Mutating a minibinder against a DUF5069 protein

An asparagine on one of the target's helices touches both a helix and a long loop of the starting binder. The target is a DUF5069 domain-containing protein from a Vulcanimicrobiota bacterium, possibly one domain of it. All structures and outcomes here are predictions, untested by experiment.

Target sequence: MNWPAVMDALDLTKRPPRSPRELLPGLQLFMAARTVDKLRATLPGGNIGDYQITGFSSSLLNALGVAEGVLRKVIAEAASEEEVARWIREHTDPERYHEINAKLEGRTVGERLNDPEFLRRYPSARNLPPETSRLDHLVVDDAESFREGSI

Starting binder: QRRLTPEQQERRERLIPIYPFTQRRRAERAARAAAGERRPSGRDDDEDDDFGLTKEELLAKIASL

Modelled complex:
């Protein structure tokens, strides 16, 4: 059974999703492009690897009031990322994007250094300045996970 | 000032569902925790505030339209 391939599925065992700060075309919303990449990895033929639609992706979707399954279907049927970005803009409140971005960006590594479960999942966090945004920490974690023989 | 333009009415319609969506998700998380279900584990699984709206926040945003 073949789905029309409108947007390509992704294999996140081969490369990480886009940075949390990278934006979809015309959409001023952190984590949106990264969330789209992870959702594309869940489409037929994709591979999400060790990534999950949890964490900041879940926070973003909840803040927008968008169900994961709904956005996945939109992505699967879209001809382009421009269509996905337009759908998001049309079904959410862009007046809230600045507030959402500020909440995401304001989360720091230092806020979680007293949480043993966080340090178990992200051992390199101890090596970052505590004021480092957790958005930027994800890029460091991506880089570490794609080194040969990642520790 | 209390009359909404069509654009403001569309914004209101986009805002209203966020609160019950947030409530449902919080209830689902609480039920899983009470049942002892293990949280997801993997990359990008760092749990945080769900950034949802309280009722008061929703009402304030609607009042400011």
């Amino acid at each position: 059974m073949n789905w029309p391939a409108v947007m390509d599925a992704l294999d996140l065992t081969k490369r990480p999703p886009r940075s949390p700060r990278e934006l979809l075309p015309g959409l001023q919303l952190f984590m949106a492009a990264r969330t789209v990449d992870k959702l594309r990895a869940t489409l037929p033929g994709g591979n999400i690897g060790d990534y999950q639609i949890t964490g900041f992706s879940s926070s973003l979707l909840n803040a927008l009031g968008v169900a994961e399954g709904v956005l996945r279907k939109v992505i699967a049927e879209a001809a382009s990322e421009e269509e996905v970005a337009r759908w998001i803009r049309e079904h959410t409140d862009p007046e809230r994007y600045h507030e959402i971005n500020a909440k995401l960006e304001g989360r720091t590594v230092g806020e979680r250094l007293n949480d043993p479960e966080f340090l178990r999942r992200y051992p390199s966090a101890r090596n970052l300045p505590p004021e480092t945004s957790r958005l930027d920490h994800l890029v460091v974690d991506d880089a570490e996970s794609f080194r040969e023989g990642s520790i | 000032q209390r009359r909404l333009t069509p654009e403001q009415q569309e914004r209101r319609e986009r805002l209203i569902p966020i609160y019950p969506f947030t409530q449902r998700r919080r209830a689902e998380r609480a039920a899983r925790a009470a049942a002892g279900e293990r949280r997801p584990s993997g990359r990008d699984d760092d749990e945080d505030d769900d950034f949802g709206l309280t009722k008061e926040e929703l009402l304030a945003k609607i009042a400011s339209l």

That asparagine is the target's Asn62. The 65-residue binder has two helices joined by an acid-rich loop, and it serves as the first working design. Each mutant is made from the current working design and compared with it.

1. Q: What does D45G do in the binder's loop? A: It is computed to be favorable. Asp45 forms a salt bridge with target Arg121 and a hydrogen bond with target Tyr122. Gly45 gives up both and bonds through its backbone to target Thr54. Glycine's flexibility may let the loop settle more comfortably. This mutant becomes the working design.

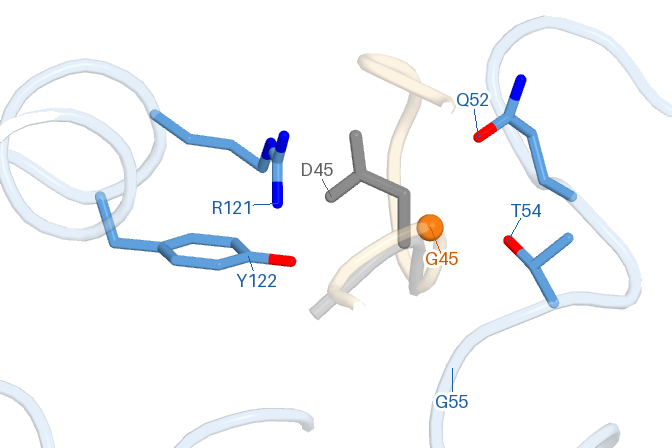
D45G near target Thr54, Arg121 and Tyr122, with the old side chain gray, the new residue orange and target residues blue. The close-ups each come from a single predicted structure, whose polar contacts are dashed; the text follows the consensus of the predictions, so the two can differ.

2. Q: How do P20A in the first helix and D49E in the loop fare? A: The pair is computed to be favorable, and both are kept. Position 20 has no lasting target contact either way. Glu49 retains Asp49's backbone bond to target Ser59, while its longer side chain reaches the target's Phe56 and Arg107 and pairs with Arg134. Alanine also suits a helix better than proline, so either mutation could be responsible.

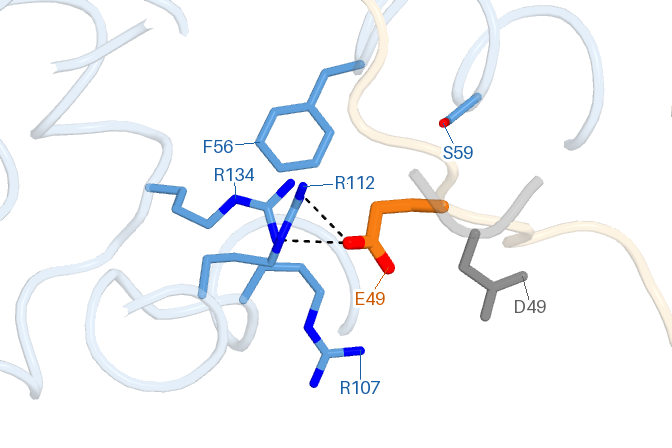
D49E with target Phe56, Ser59, Arg107 and Arg134.

3. Q: What follows from L15R, in the first helix? A: The result is computed to be strongly unfavorable. Leu15 rests against target Asp93, whereas Arg15 forms salt bridges with both Asp93 and Glu95. Binder Arg11 loses its contacts with those same acids, suggesting that the new arginine displaces an existing partner. Leu15 stays.

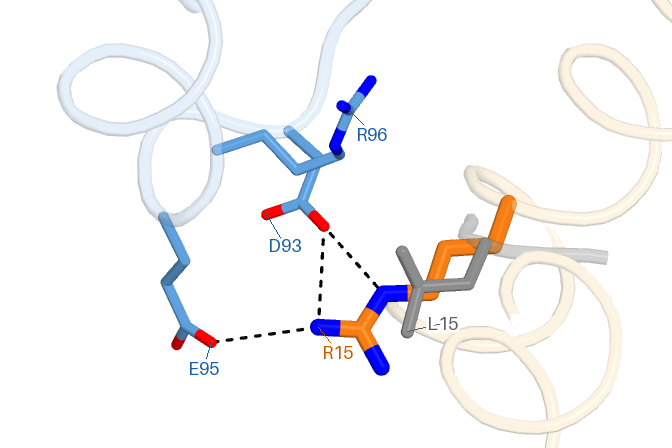
L15R with target Asp93, Glu95 and Arg96.

4. Q: What happens with R43F in the loop? A: This swap is computed to be unfavorable. Arg43 pairs with the target's Asp141, lies against its Asp50, Tyr51 and Ser145, and makes backbone bonds to its Asp50 and Gln52. Phe43 keeps only the packing against Asp50 and Tyr51. An uncharged ring seems a poor substitute in this acidic corner, and Arg43 remains.

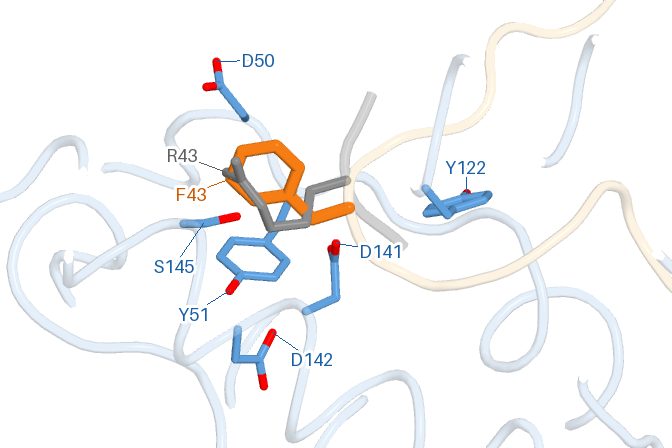
R43F with target Asp50, Tyr51, Asp141 and Ser145.

5. Q: And G42S, one position earlier? A: Serine here is computed to be unfavorable. Gly42 makes a backbone hydrogen bond to target Gln52, while Ser42 only leans on that residue. The bond may require a backbone shape that glycine adopts more easily. The working design keeps Gly42.

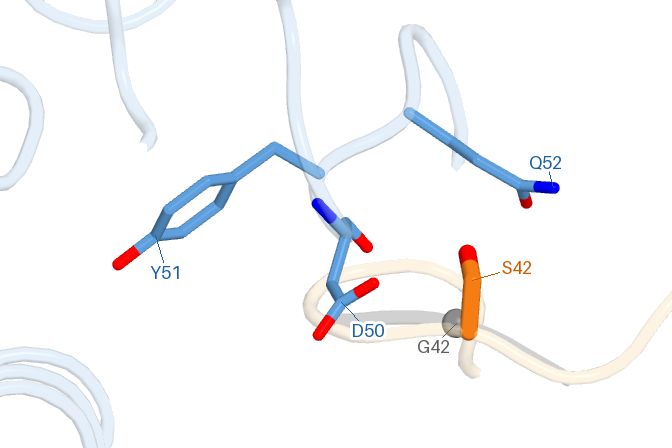
G42S with target Asp50, Tyr51 and Gln52.

6. Q: What is the effect of T22N in the first helix? A: It is computed to be favorable. Thr22 bonds to the backbone of target Asn62. Asn22 keeps that bond and adds another to the side chain, and binder Asp50 gains one to Asn62 too. Amides both donate and accept hydrogen bonds, which probably makes the two asparagines good partners. Asn22 joins the working design.

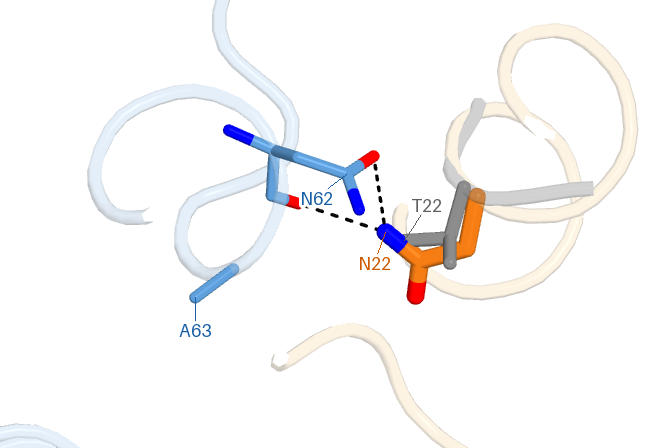
T22N with target Asn62 and Ala63.

7. Q: What comes of L15V and I18M in the first helix, with K61R in the second? A: Together they are computed to be highly unfavorable. Val15, like Leu15, only grazes the target. Ile18 sits against target Leu64, whereas Met18 brushes several residues without settling on any. Arg61 keeps Lys61's salt bridge to target Glu99 and adds one to target Asp93, which binder Arg11 loses. Looser packing or competition for that acid could be the cause, but the mutations cannot be separated. None is kept.

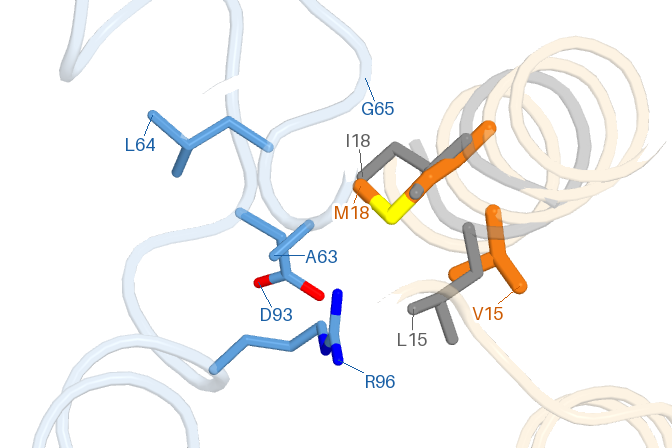
I18M and L15V with target Leu64, Gly65, Asp93 and Arg96.

8. Q: How does the loop respond to D46M? A: The mutation is computed to be neutral. Asp46 pairs with the target's Arg112 and Arg134 and touches its Phe118 and Tyr122. Met46 loses the salt bridges, keeps both aromatic contacts and adds packing against target Glu117 and Arg121. The extra packing apparently offsets the lost charge pairing. Asp46 stays in the working design.

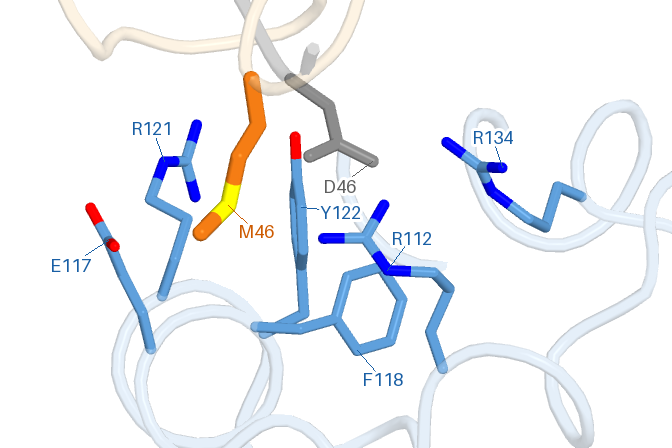
D46M with target Arg112, Phe118, Tyr122 and Arg134.

9. Q: What about the loop mutations D50Y and L53M? A: This combination is computed to be severely unfavorable. In the working design, binder Asp50 bonds to target Asn62 and Leu53 lies against target Arg96. The mutant has no reliable predicted placement, so its contacts cannot be read. A bulky tyrosine might crowd Asn62, but the methionine could also be at fault. Both are dropped.

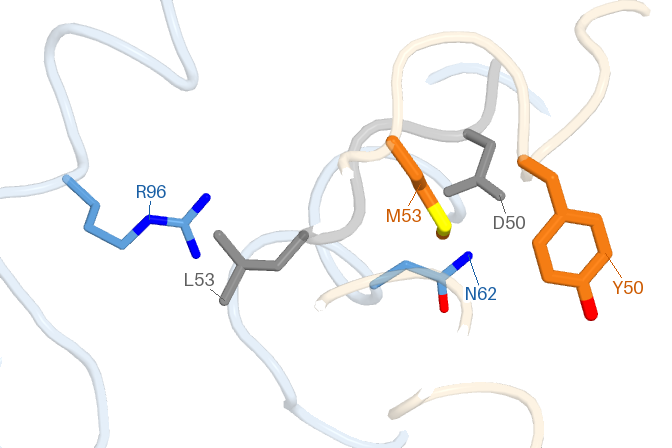
D50Y and L53M with target Asn62 and Arg96.

10. Q: Does E13D, in the first helix, change anything? A: It is computed to make essentially no difference. Neither Glu13 nor Asp13 holds a contact with the target, and the charge is the same, which probably explains the tolerance. The working design is unchanged.

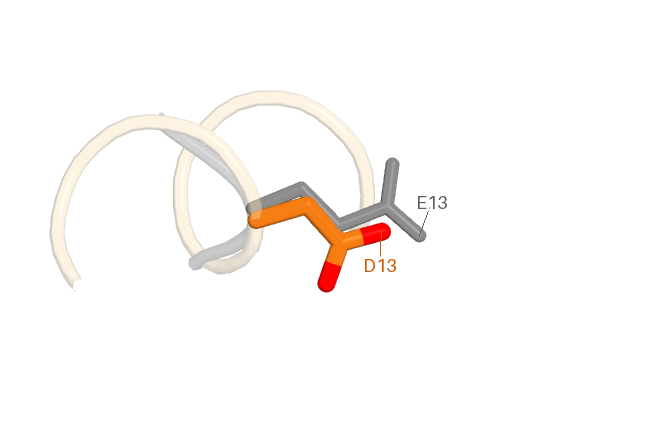
E13D, with no target residue near enough to draw.

11. Q: How do P17H and R25K in the first helix fare with D46M in the loop? A: The trio is computed to be favorable. Pro17 has no steady contact, and His17 just brushes target Gly65. Lys25 rests on target Asn62 as Arg25 does, and Met46 again trades salt bridges for packing around target Phe118 and Tyr122. D46M is neutral alone, so the gain may come from the helix mutations, perhaps from removing a proline, or from the combination. All three are carried forward.

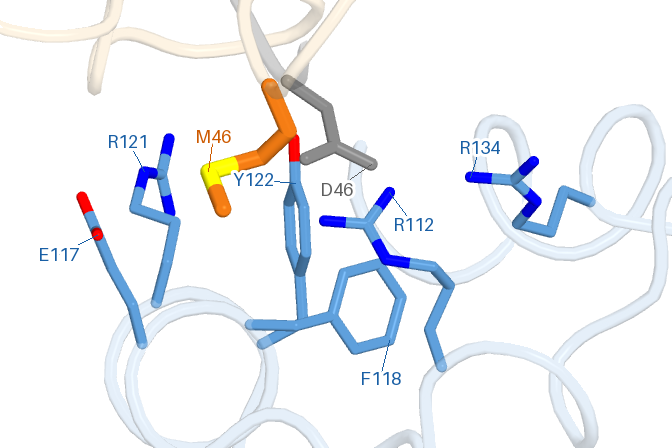
D46M with target Glu117, Phe118, Arg121 and Tyr122.

12. Q: What does G45L do in the loop? A: Leucine is computed to be unfavorable here. Gly45's backbone bond to target Thr54 gives way to packing on target Arg121 and Tyr122 and a backbone bond to the latter. Binder Gly42 and Arg43 also lose their backbone bonds to target Gln52. Like aspartate, leucine engages Arg121 and Tyr122, and a side chain here seems to draw the loop out of its preferred path. Gly45 is retained.

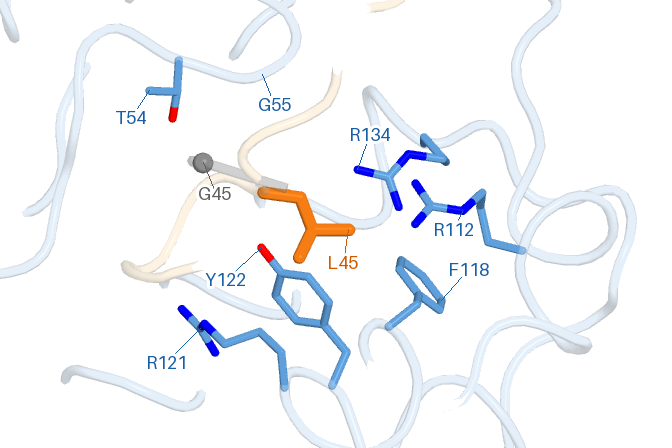
G45L with target Thr54, Arg121 and Tyr122.

13. Q: What is the outcome of F21Q in the first helix? A: The change is computed to be unfavorable. Phe21 covers the target's Asn62, Gly65, Val66 and Ala67, while Gln21 makes only glancing contact with the first two. This patch of mostly small, nonpolar residues likely suits a broad ring better than a flexible polar chain. Phe21 stays.

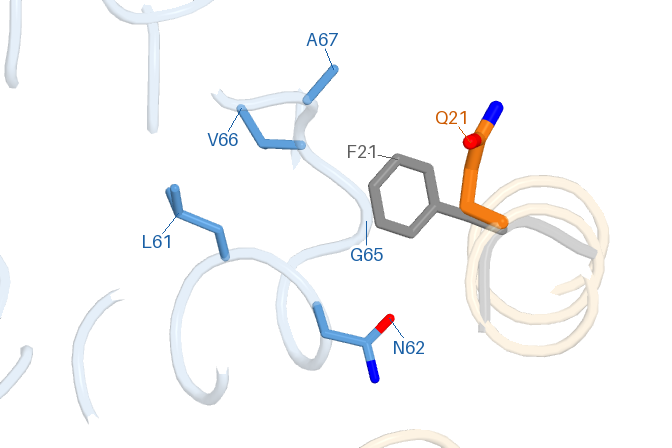
F21Q with target Asn62, Gly65, Val66 and Ala67.

14. Q: How does K61L in the second helix compare? A: It is computed to be about even with the working design. Lys61 lies along target Arg96 and pairs with target Glu99, whereas Leu61 only skims Arg96. The salt bridge may be worth little, perhaps because it holds the lysine beside another positive charge. The mutation is not adopted.

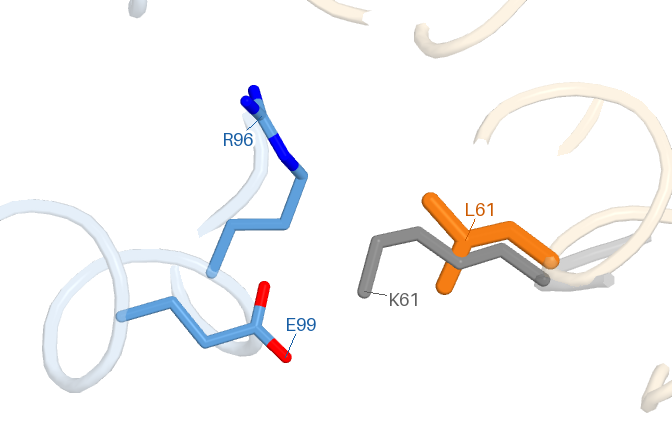
K61L with target Arg96 and Glu99.

15. Q: What results from L15F in the first helix plus E49R in the loop? A: The two are computed to be strongly unfavorable, and neither is kept. Leu15 lightly touches target Asp93 and Arg96, while Glu49 sits against target Phe56 and Arg107 and pairs with Arg134. No dependable binding arrangement is predicted for the mutant. Arg49 would plausibly repel those arginines, though the bulk of Phe15 may contribute too.

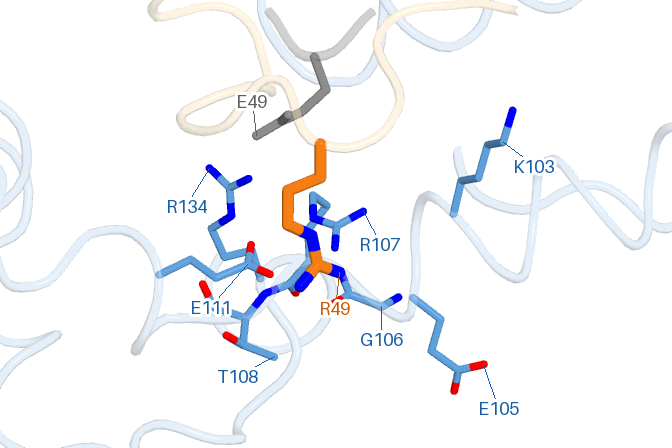
E49R laid onto the earlier design's pose, with target Lys103, Arg107 and Arg134.

16. Q: What do R43E, M46Q and F51E do to the loop? A: This set is computed to be heavily unfavorable. Glu43 loses Arg43's backbone bonds and its salt bridge to target Asp141. Gln46 leaves Met46's place by target Phe118 and Tyr122 for target Gly55, Phe56 and Ser59. Phe51 packs against the target's Ser59, Lys103, Leu104 and Arg107, but Glu51 keeps only Ser59. The loop appears to lose several anchors at once, so no single mutation can be blamed. All are discarded.

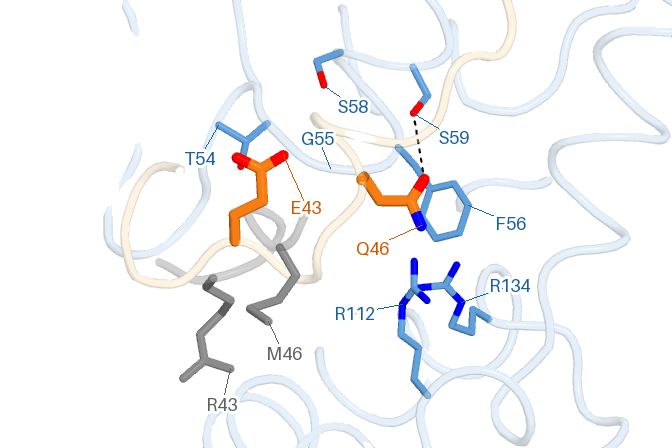
R43E and M46Q, with the old binder laid onto the new pose, among target Thr54, Gly55, Phe56 and Ser59.

The best design is mutant 11, carrying P17H, P20A, T22N, R25K, D45G, D46M and D49E. It is computed to be far more favorable than the start, with a confidently predicted interface.

Final binder: QRRLTPEQQERRERLIHIYAFNQRKRAERAARAAAGERRPSGRDGMEDEDFGLTKEELLAKIASL

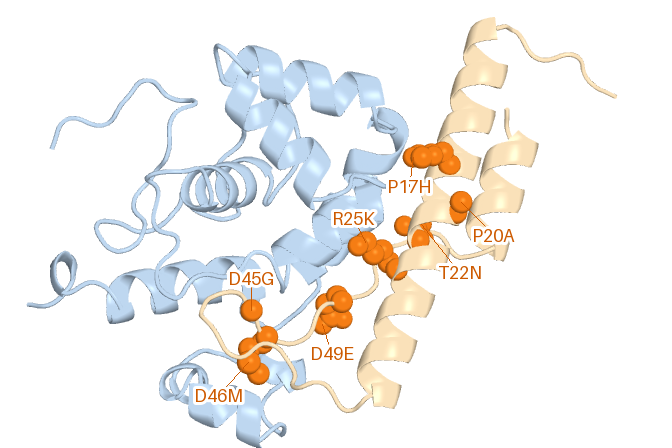
The final complex, with the target pale blue, the binder pale orange and side chains that differ from the start as orange spheres.

For this target, the predictions favor a flexible binder loop with well-placed charges. Glycines at 42 and 45 allow backbone bonds to target Gln52 and Thr54, and Arg43 meets target Asp141. Binder Asp44, never varied, pairs with target Arg34 and Lys38. Glu49 facing target Arg134 and Phe51 against target Leu104 also belong to the favored arrangement, though neither is tested alone. Position 46 accepts aspartate or methionine.

On the first helix, the predictions favor an aromatic ring at 21 over target Gly65 to Ala67, an amide at 22 for target Asn62, and Arg11 left undisturbed beside target Asp93 and Glu95. The prolines at 17 and 20 are dispensable, and positions 13 and 61 tolerate aspartate and leucine respectively. The predictions weigh against side chains at 42 and 45, loss of the arginine at 43, a polar replacement for Phe21, and a competing arginine at 15, even though it forms salt bridges of its own.